Designing a minibinder against leucyl/phenylalanyl-tRNA--protein transferase

The site on this Bacteroidota transferase mixes aromatic and aliphatic side chains with acidic loops. A binder has to cover the greasy surfaces without leaving the neighboring carboxylates short of water or polar partners.

Target sequence: MPQICFDENRFAFPSVDISDEEGLVLIGGEVKPDRVIEAYKKGIFPWYSDDSLPLWWSPDPRFVLFPGELHVSRSMKKFIAKSEFVFQSDKAFEEVIDQCATIDRDGQGGTWITPKMKEVYTQLFRKGYAHSAEAWKGNKLVGGMYGLRIGDVFFGESMFSKESNGSKFAFINYVQQLKRDGVKLIDCQVYTEHIETLGARLIQREKYIALLQQFISL

Starting binder, 68 residues: MSSSSERERKEKRLRRARKRLRKLLRESLEEEAEDSGMSEEEVEEEVERRLNGIMKTYEDKLNNGFPF

Co-folded model of the target and the binder:
Amino acid sequence: MPQICFDENRFAFPSVDISDEEGLVLIGGEVKPDRVIEAYKKGIFPWYSDDSLPLWWSPDPRFVLFPGELHVSRSMKKFIAKSEFVFQSDKAFEEVIDQCATIDRDGQGGTWITPKMKEVYTQLFRKGYAHSAEAWKGNKLVGGMYGLRIGDVFFGESMFSKESNGSKFAFINYVQQLKRDGVKLIDCQVYTEHIETLGARLIQREKYIALLQQFISL
Amino acid sequence: MSSSSERERKEKRLRRARKRLRKLLRESLEEEAEDSGMSEEEVEEEVERRLNGIMKTYEDKLNNGFPF
């Protein structure tokens, strides 16, 4: 059964084994930089709308990409080679998260990428944990994504695309950069067909937690 | 793939989640109410308020998936 935390002095992440069938682990507790890092190390992440108490999730199965399993179609390889798009990372983190927030709001009218969440992730960026991947066409940001790096694990948070292939271009280039930098696991959280075509796959949460323990050193 | 079977499955998951979370929230708030002096009516109002907020996120998850 999920737990409730109404008292900040008693806040603690429980075992993920108590999650409900949808992956909910914990209700309540303030979302803040150190707590977010602790959660991700334990395979837990915050996701909730403005109307809600904070919600902390650990779904089973988990959707991951091992960097060496990245699949890039022949047509996408040609696009990357000939495109006017230029890859950058960490140049426009706030603009990337703002673009992701705009798309999230448009989809539902409410959003999980709130002003508070942006504030927390901007602090994580300044601390060197959060990063952005970007596709540029001249001075125009045409796609991107952001996430957290903790040890040898990268946790994808959200992405946006303003032109065809914008997010794909940023993601593929960033995965290749992460591989060169020694990242062993990319957490995509839950299944999407879009990321599956790039080589991501489902693994059991128990295996995912074991990989986190292996690849995150502190 | 929004078949009527898929919609029915999602609705069933939402009903199970709502029932479970209502019980959990009520039990937690009843403990808190003993310390704070909340009436039974105040407890039920607060349970439903918190539940409705949480269920918006559950519904979004089931319809659209987690972000990324």
């Amino acid at each position: 059964m999920p737990q409730i935390c109404f008292d900040e002095n008693r806040f603690a992440f429980p075992s993920v084994d108590i999650s409900d069938e949808e992956g909910l682990v914990l209700i309540g507790g303030e979302v803040k930089p150190d707590r977010v890092i602790e959660a991700y190390k334990k395979g837990i992440f915050p996701w909730y709308s403005d109307d809600s108490l904070p919600l902390w999730w650990s779904p089973d199965p988990r959707f991951v990409l091992f960097p060496g399993e990245l699949h890039v179609s022949r047509s996408m390889k040609k696009f990357i080679a000939k495109s006017e798009f230029v890859f950058q990372s960490d140049k426009a983190f706030e603009e990337v998260i703002d673009q992701c927030a705009t798309i999230d709001r448009d989809g539902q009218g409410g959003t999980w990428i709130t002003p508070k969440m942006k504030e927390v992730y901007t602090q994580l960026f300044r601390k060197g944990y959060a990063h952005s991947a970007e596709a540029w066409k001249g001075n125009k940001l045409v796609g991107g994504m952001y996430g957290l790096r903790i040890g040898d694990v990268f946790f994808g948070e959200s992405m946006f695309s303003k032109e065809s292939n914008g997010s794909k271009f940023a993601f593929i280039n960033y995965v290749q950069q992460l591989k060169r930098d020694g990242v062993k696991l990319i957490d995509c959280q839950v299944y999407t067909e879009h990321i599956e075509t790039l080589g991501a796959r489902l693994i059991q949460r128990e295996k995912y937690i074991a990989l986190l323990q292996q690849f995150i050193s502190l | 793939m929004s078949s009527s079977s898929e919609r029915e499955r999602k609705e069933k998951r939402l009903r199970r989640a709502r029932k479970r979370l209502r019980k959990l929230l009520r039990e937690s708030l009843e403990e808190e109410a003993e310390d704070s002096g909340m009436s039974e009516e105040e407890v039920e109002e607060e349970v439903e308020r918190r539940l409705n907020g949480i269920m918006k996120t559950y519904e979004d998850k089931l319809n659209n998936g987690f972000p990324f």

The binder began with its first helix against the target's N-terminal segment and E21 and E22, its second across the target's L55, W47 and W57, and its tail ending in a pocket lined by the target's M145, M159 and F171. All structures and outcomes here were computed, and none was tested by experiment. Each mutant was compared with the working design, the best up to that point.

1. L21F/T57N was predicted to weaken binding severely, and gave no reliable pose. Binder L21 in the first helix had only grazed the target's L24 and I27, while T57 in the second lay against the target's W47, Y48 and L55. A bulkier residue at 21 or a more polar one at 57 could have been responsible.

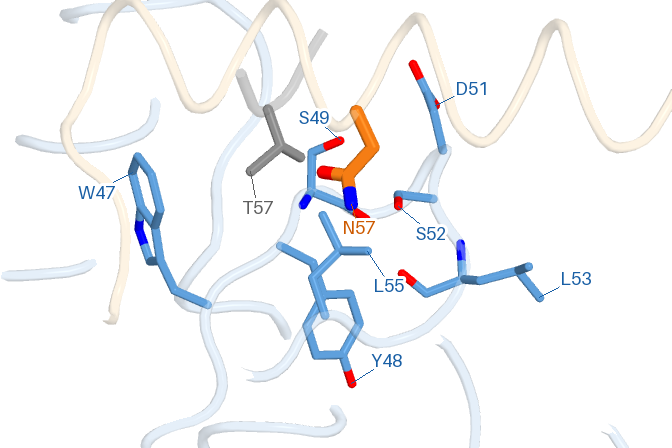
T57N laid onto the earlier design's pose near target W47, Y48 and L55, with the old side chain gray, the new one orange and target residues blue. Throughout, dashed lines are the polar contacts of just the one model drawn; the description keeps to bonds found in a majority of the models.

2. S28N/D60R was expected to help, and became the working design. In the first helix, N28 kept serine's contact with the target's I4 and also reached F6. In the second, R60 rested on the target's W47, as aspartate had, and binder R20 gained a salt bridge to target E21. Arginine plausibly suits an indole ring and an acidic target better than aspartate does, though neither substitution was tested alone.

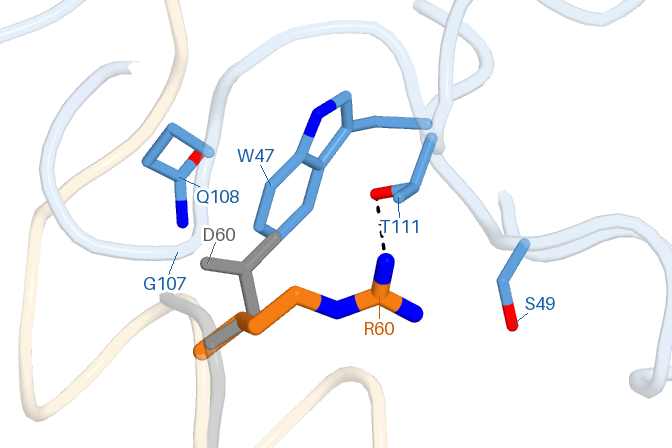
D60R with target W47, S49 and Q108.

3. L24T/F68N was predicted to be highly damaging. The binder's terminal F68 had sat among the target's M145, the G156 to M159 strand, F171 and C188; asparagine gave up all of these and touched only T192. Binder T24 held the target's I4 but lost P2. The emptied pocket seems the larger cost, and a new salt bridge from binder R13 to target E21 did not make up for the losses.

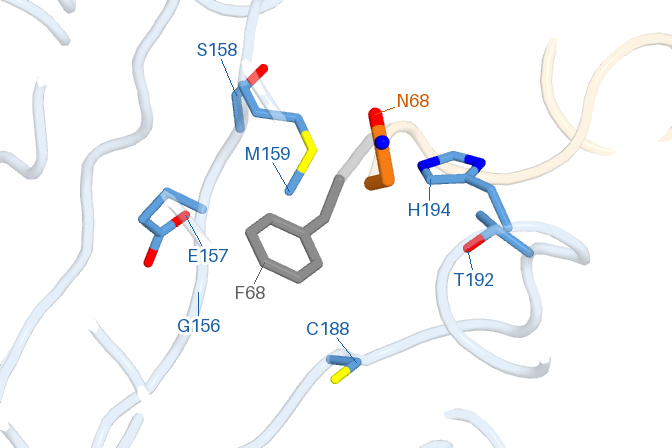
F68N with target G156 to M159, C188 and T192.

4. R50L/G53P was predicted to stabilize the complex, and was carried forward alongside N28 and R60. In the second helix, L50 met the same target residues as arginine, F6 and L53, without bringing a charge to them. P53 settled against the target's D51 and S52, which glycine had scarcely reached. Binder L29 also picked up target F6, and R20 met target D20. Better nonpolar packing, a more restricted backbone or both may explain the gain.

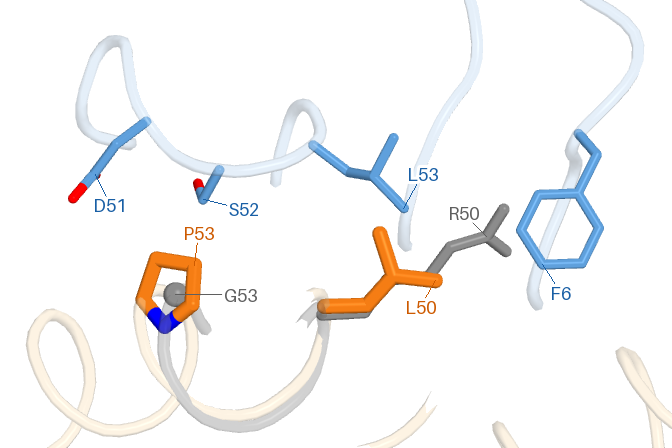
R50L and G53P with target F6, D51, S52 and L53.

5. K61L/F68W left predicted binding about the same, and was not adopted. Binder L61 still lay on the target's W47 and W57 but lost lysine's salt bridge and backbone hydrogen bond to E22. W68 contacted the same pocket residues as phenylalanine. The pocket apparently had room for a larger ring, although opposing effects of the two substitutions could have canceled.

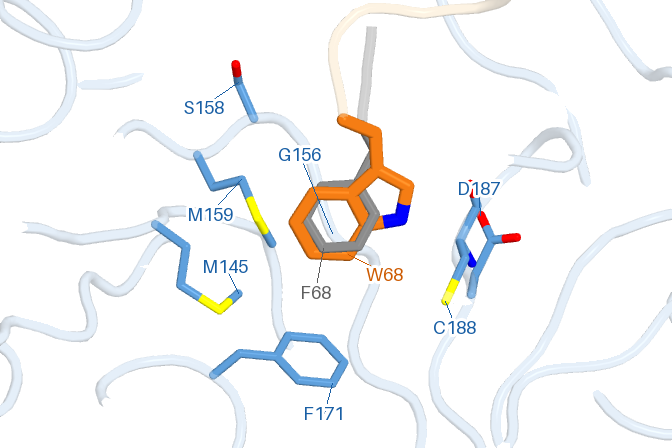
F68W with target M145, M159, F171 and C188.

6. R60K/F66H was predicted to be tolerated, with no gain, so the working design stood. Binder R60 had by now formed a hydrogen bond to the backbone of target G110; lysine replaced it with a salt bridge to D104 and stayed on W47. In the tail, H66 kept the target's F45, W47 and V190, lost W57 and P59, and added W112 and a hydrogen bond to Q189. New polar contacts may have offset those surrendered.

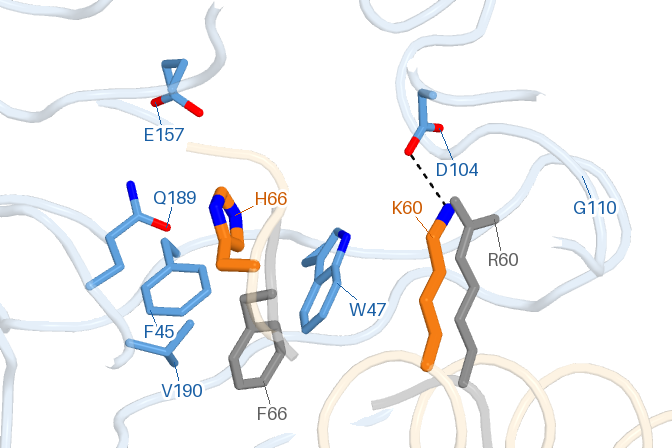
F66H and R60K with target F45, W47, D104, G110 and Q189.

7. L21Q/R60W was expected to hurt badly. Binder W60 stayed on target W47 and hydrogen-bonded to Q108 instead of G110, while Q21 merely brushed target E22. The whole binder shifted, gaining contacts with the target's I4 but breaking the salt bridges from its R13 and R16 to target E22 and E21. Since L21 had made so little contact, it may have mattered by holding the binder's helices in position.

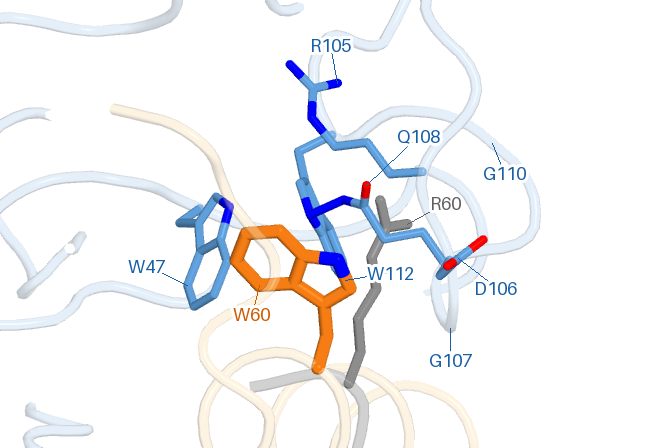
R60W with target W47, Q108 and G110.

8. For L25Y/I54P, the prediction was a sharply destabilized complex with no dependable pose. Binder L25 had rested on the target's I4, and I54 on its I27 and L55. Proline lacks a backbone NH and, placed directly after P53, may have distorted the second helix while removing a hydrophobic contact. Crowding by the tyrosine could also have contributed.

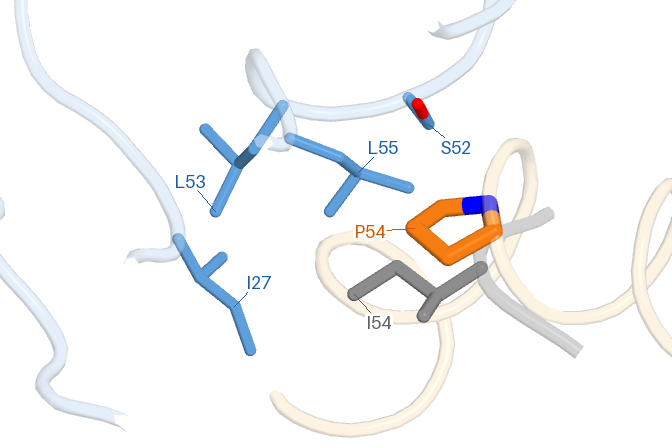
I54P laid onto the earlier design's pose, with target I27, L53 and L55.

9. R16K/L24F was predicted to weaken binding. Binder K16 preserved the salt bridge to target E21, and F24 added Q3 to leucine's contacts with the target's M1, P2 and I4. However, binder L25 came off target I4, and R20 lost its salt bridge to target D20. The larger ring may have nudged the first helix away, gaining locally at its neighbors' expense.

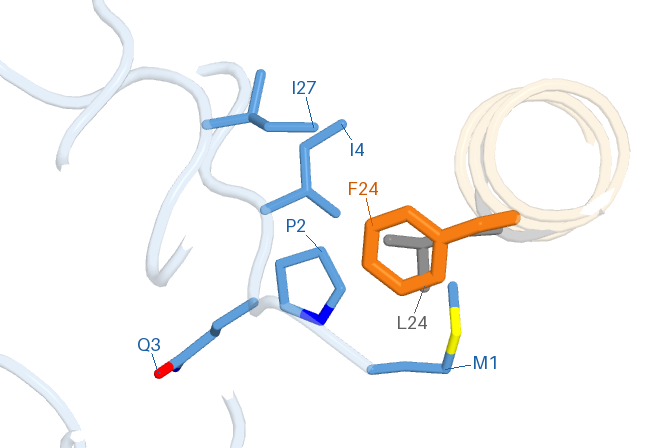
L24F with target M1, P2, Q3 and I4.

10. L21R/R60F was expected to do serious damage, and no trustworthy pose emerged. A phenylalanine at binder position 60 cannot make arginine's hydrogen bond to target G110, and R21 put a charge where leucine had lightly touched the target's L24 and I27. Replacing L21 had again coincided with a large loss, but without a pose the cause remained uncertain.

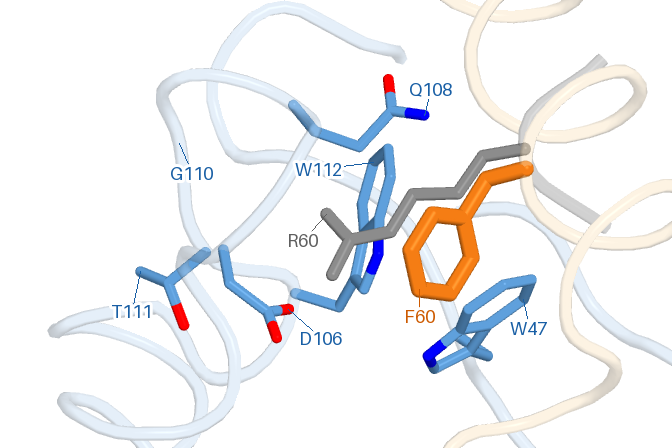
R60F with target W47, G110 and W112.

11. P53Y/R60V was predicted to destabilize the complex greatly, despite several new contacts. Binder Y53 left the target's D51 and S52, hydrogen-bonded to the backbone of S49, D50 and L53, and reached L55. V60 touched the target's W47 and W112 but lost the G110 bond. Binder I54 lost target L55 and R20 lost target D20, suggesting that the tyrosine displaced useful packing.

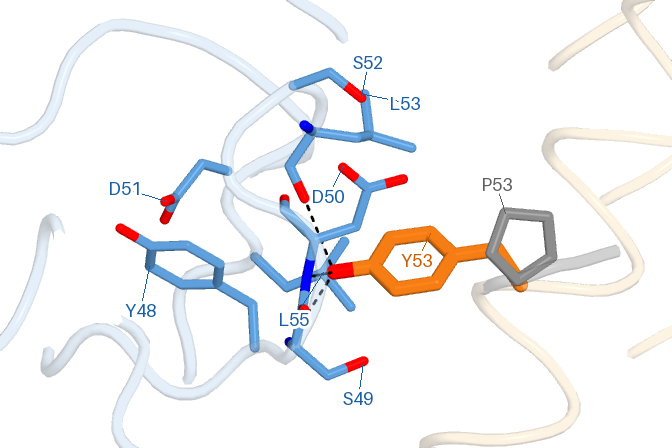
P53Y with target S49, D50, L53 and L55.

12. T57I/F66M was expected neither to help nor to hurt, and was set aside. Binder I57, β-branched like threonine, kept the target's W47 and L55 and added Y48. M66 retained the target's F45, W47, W57 and V190, losing only P59. Both positions seemed to accept another hydrophobic side chain of similar size.

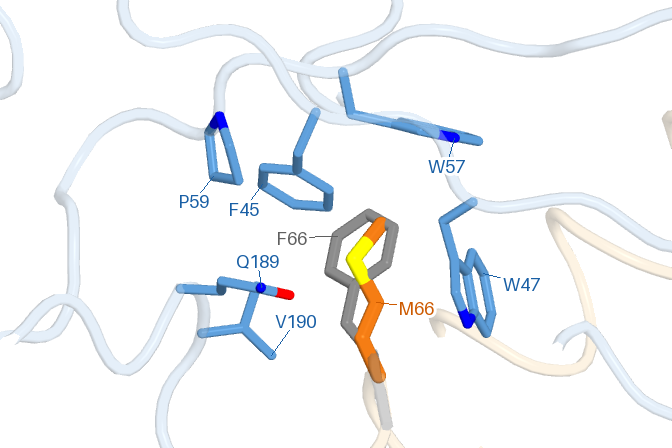
F66M with target F45, W47, W57, P59 and V190.

13. Binding was predicted to weaken drastically with L21E/F68L, which had no credible pose. Leucine at binder position 68 offered less volume and no flat ring to the pocket around target M159 and F171. E21 brought a negative charge to a binder position that had skimmed the target's L24 and I27, near an acidic loop. Either could account for the loss.

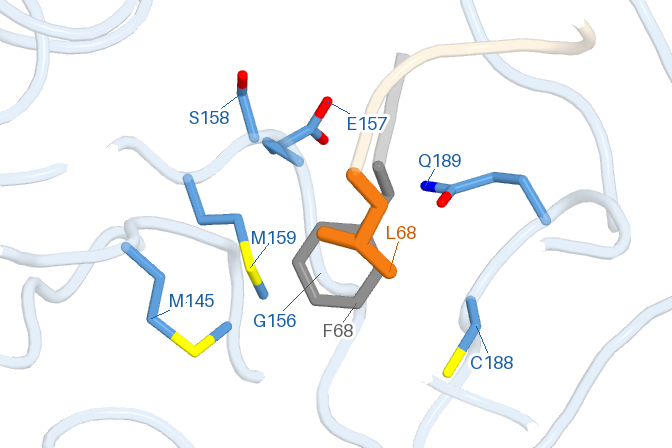
F68L with target M145, M159 and C188.

14. R16E/P53V was expected to hurt. Binder E16 turned a salt bridge with target E21 into a close approach of like charges, the likeliest penalty. V53 kept the target's S52 but not D51. Binder K56 gained a salt bridge to that aspartate, while L50 lost target F6 and R20 lost its packing against target D20.

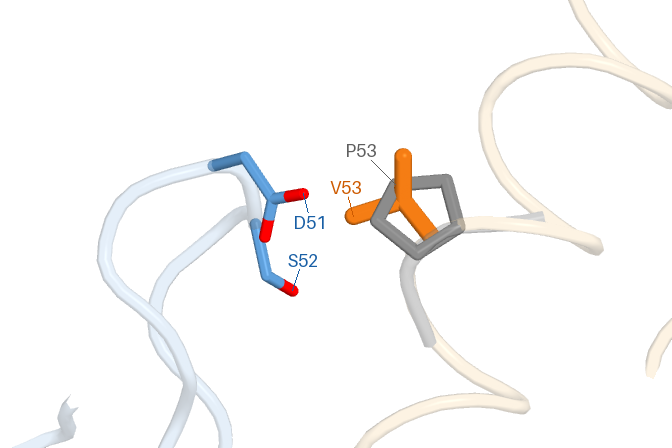
P53V with target D51 and S52.

15. L50F/R60W was predicted to be damaging. Binder F50 reached only the target residues leucine already had, F6 and L53. W60 lay on the target's W47 and Q108, giving up arginine's charge and its bond to G110. The loss was smaller than with L21Q/R60W, which hints that L21Q contributed much of that earlier result.

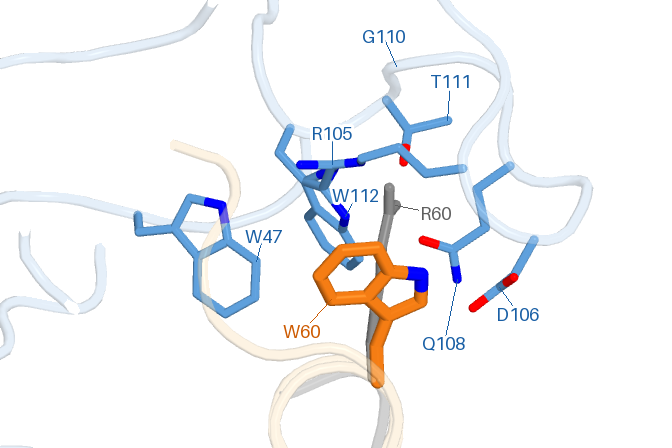
R60W with target W47, Q108, G110 and W112.

16. L25S/F66W was predicted to destabilize the complex. Binder S25 was too short to keep much contact with target I4. W66 met the same target residues as phenylalanine, but the nearby binder F68 lost the target's M145, G156 and S158 and moved toward Q189. The larger ring may have levered the tail partly out of its pocket.

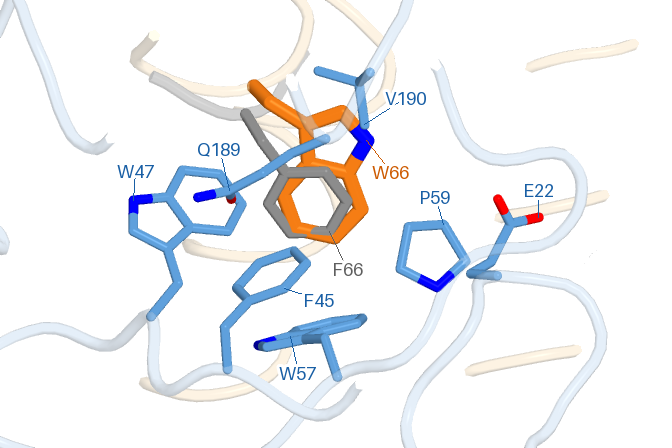
F66W with target F45, W47, W57 and V190.

The best design overall came from mutant 4 and carried S28N/R50L/G53P/D60R. It was predicted to bind better than the start, with a confidently modeled interface.

Final binder: MSSSSERERKEKRLRRARKRLRKLLRENLEEEAEDSGMSEEEVEEEVERLLNPIMKTYERKLNNGFPF

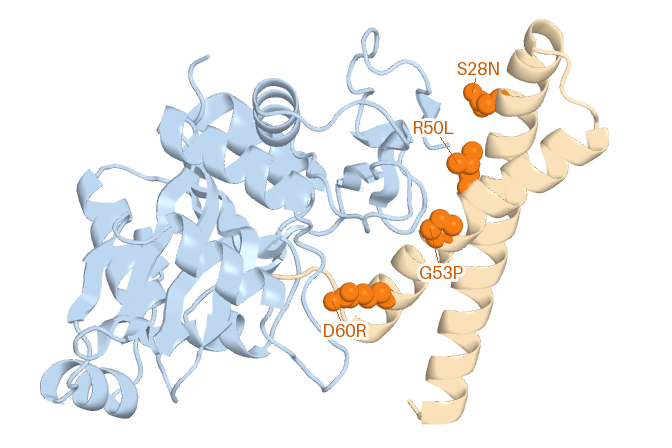
The final complex, with the target pale blue, the binder pale orange and side chains that differ from the start as orange spheres.

Because substitutions came in pairs, preferences at single positions are inferences. The predictions favor an aromatic residue, phenylalanine or tryptophan, at binder position 68 for the pocket around target M159 and F171. At 66, against the target's F45 and W47, they favor phenylalanine, with methionine and histidine tolerated. Along the second helix they favor L50, P53 and I54 for the target's F6 and D51 to L55, threonine or isoleucine at 57, and arginine or lysine at 60 beside target W47. Binder Y58, never varied, lay on target W57 and hydrogen-bonded to D20.

On the first helix, the predictions favor leucines at 24 and 25 and asparagine at 28 over the target's N-terminal segment, with basic residues at 13, 16 and 20 facing target D20 to E22. They argue against an acid at binder position 16, small residues at 68, proline at 54, and extra bulk at 24, 53 or 66 that may unseat neighbors. Binder L21 is best left alone: it made little contact, yet every mutant that replaced it was predicted to bind far more weakly.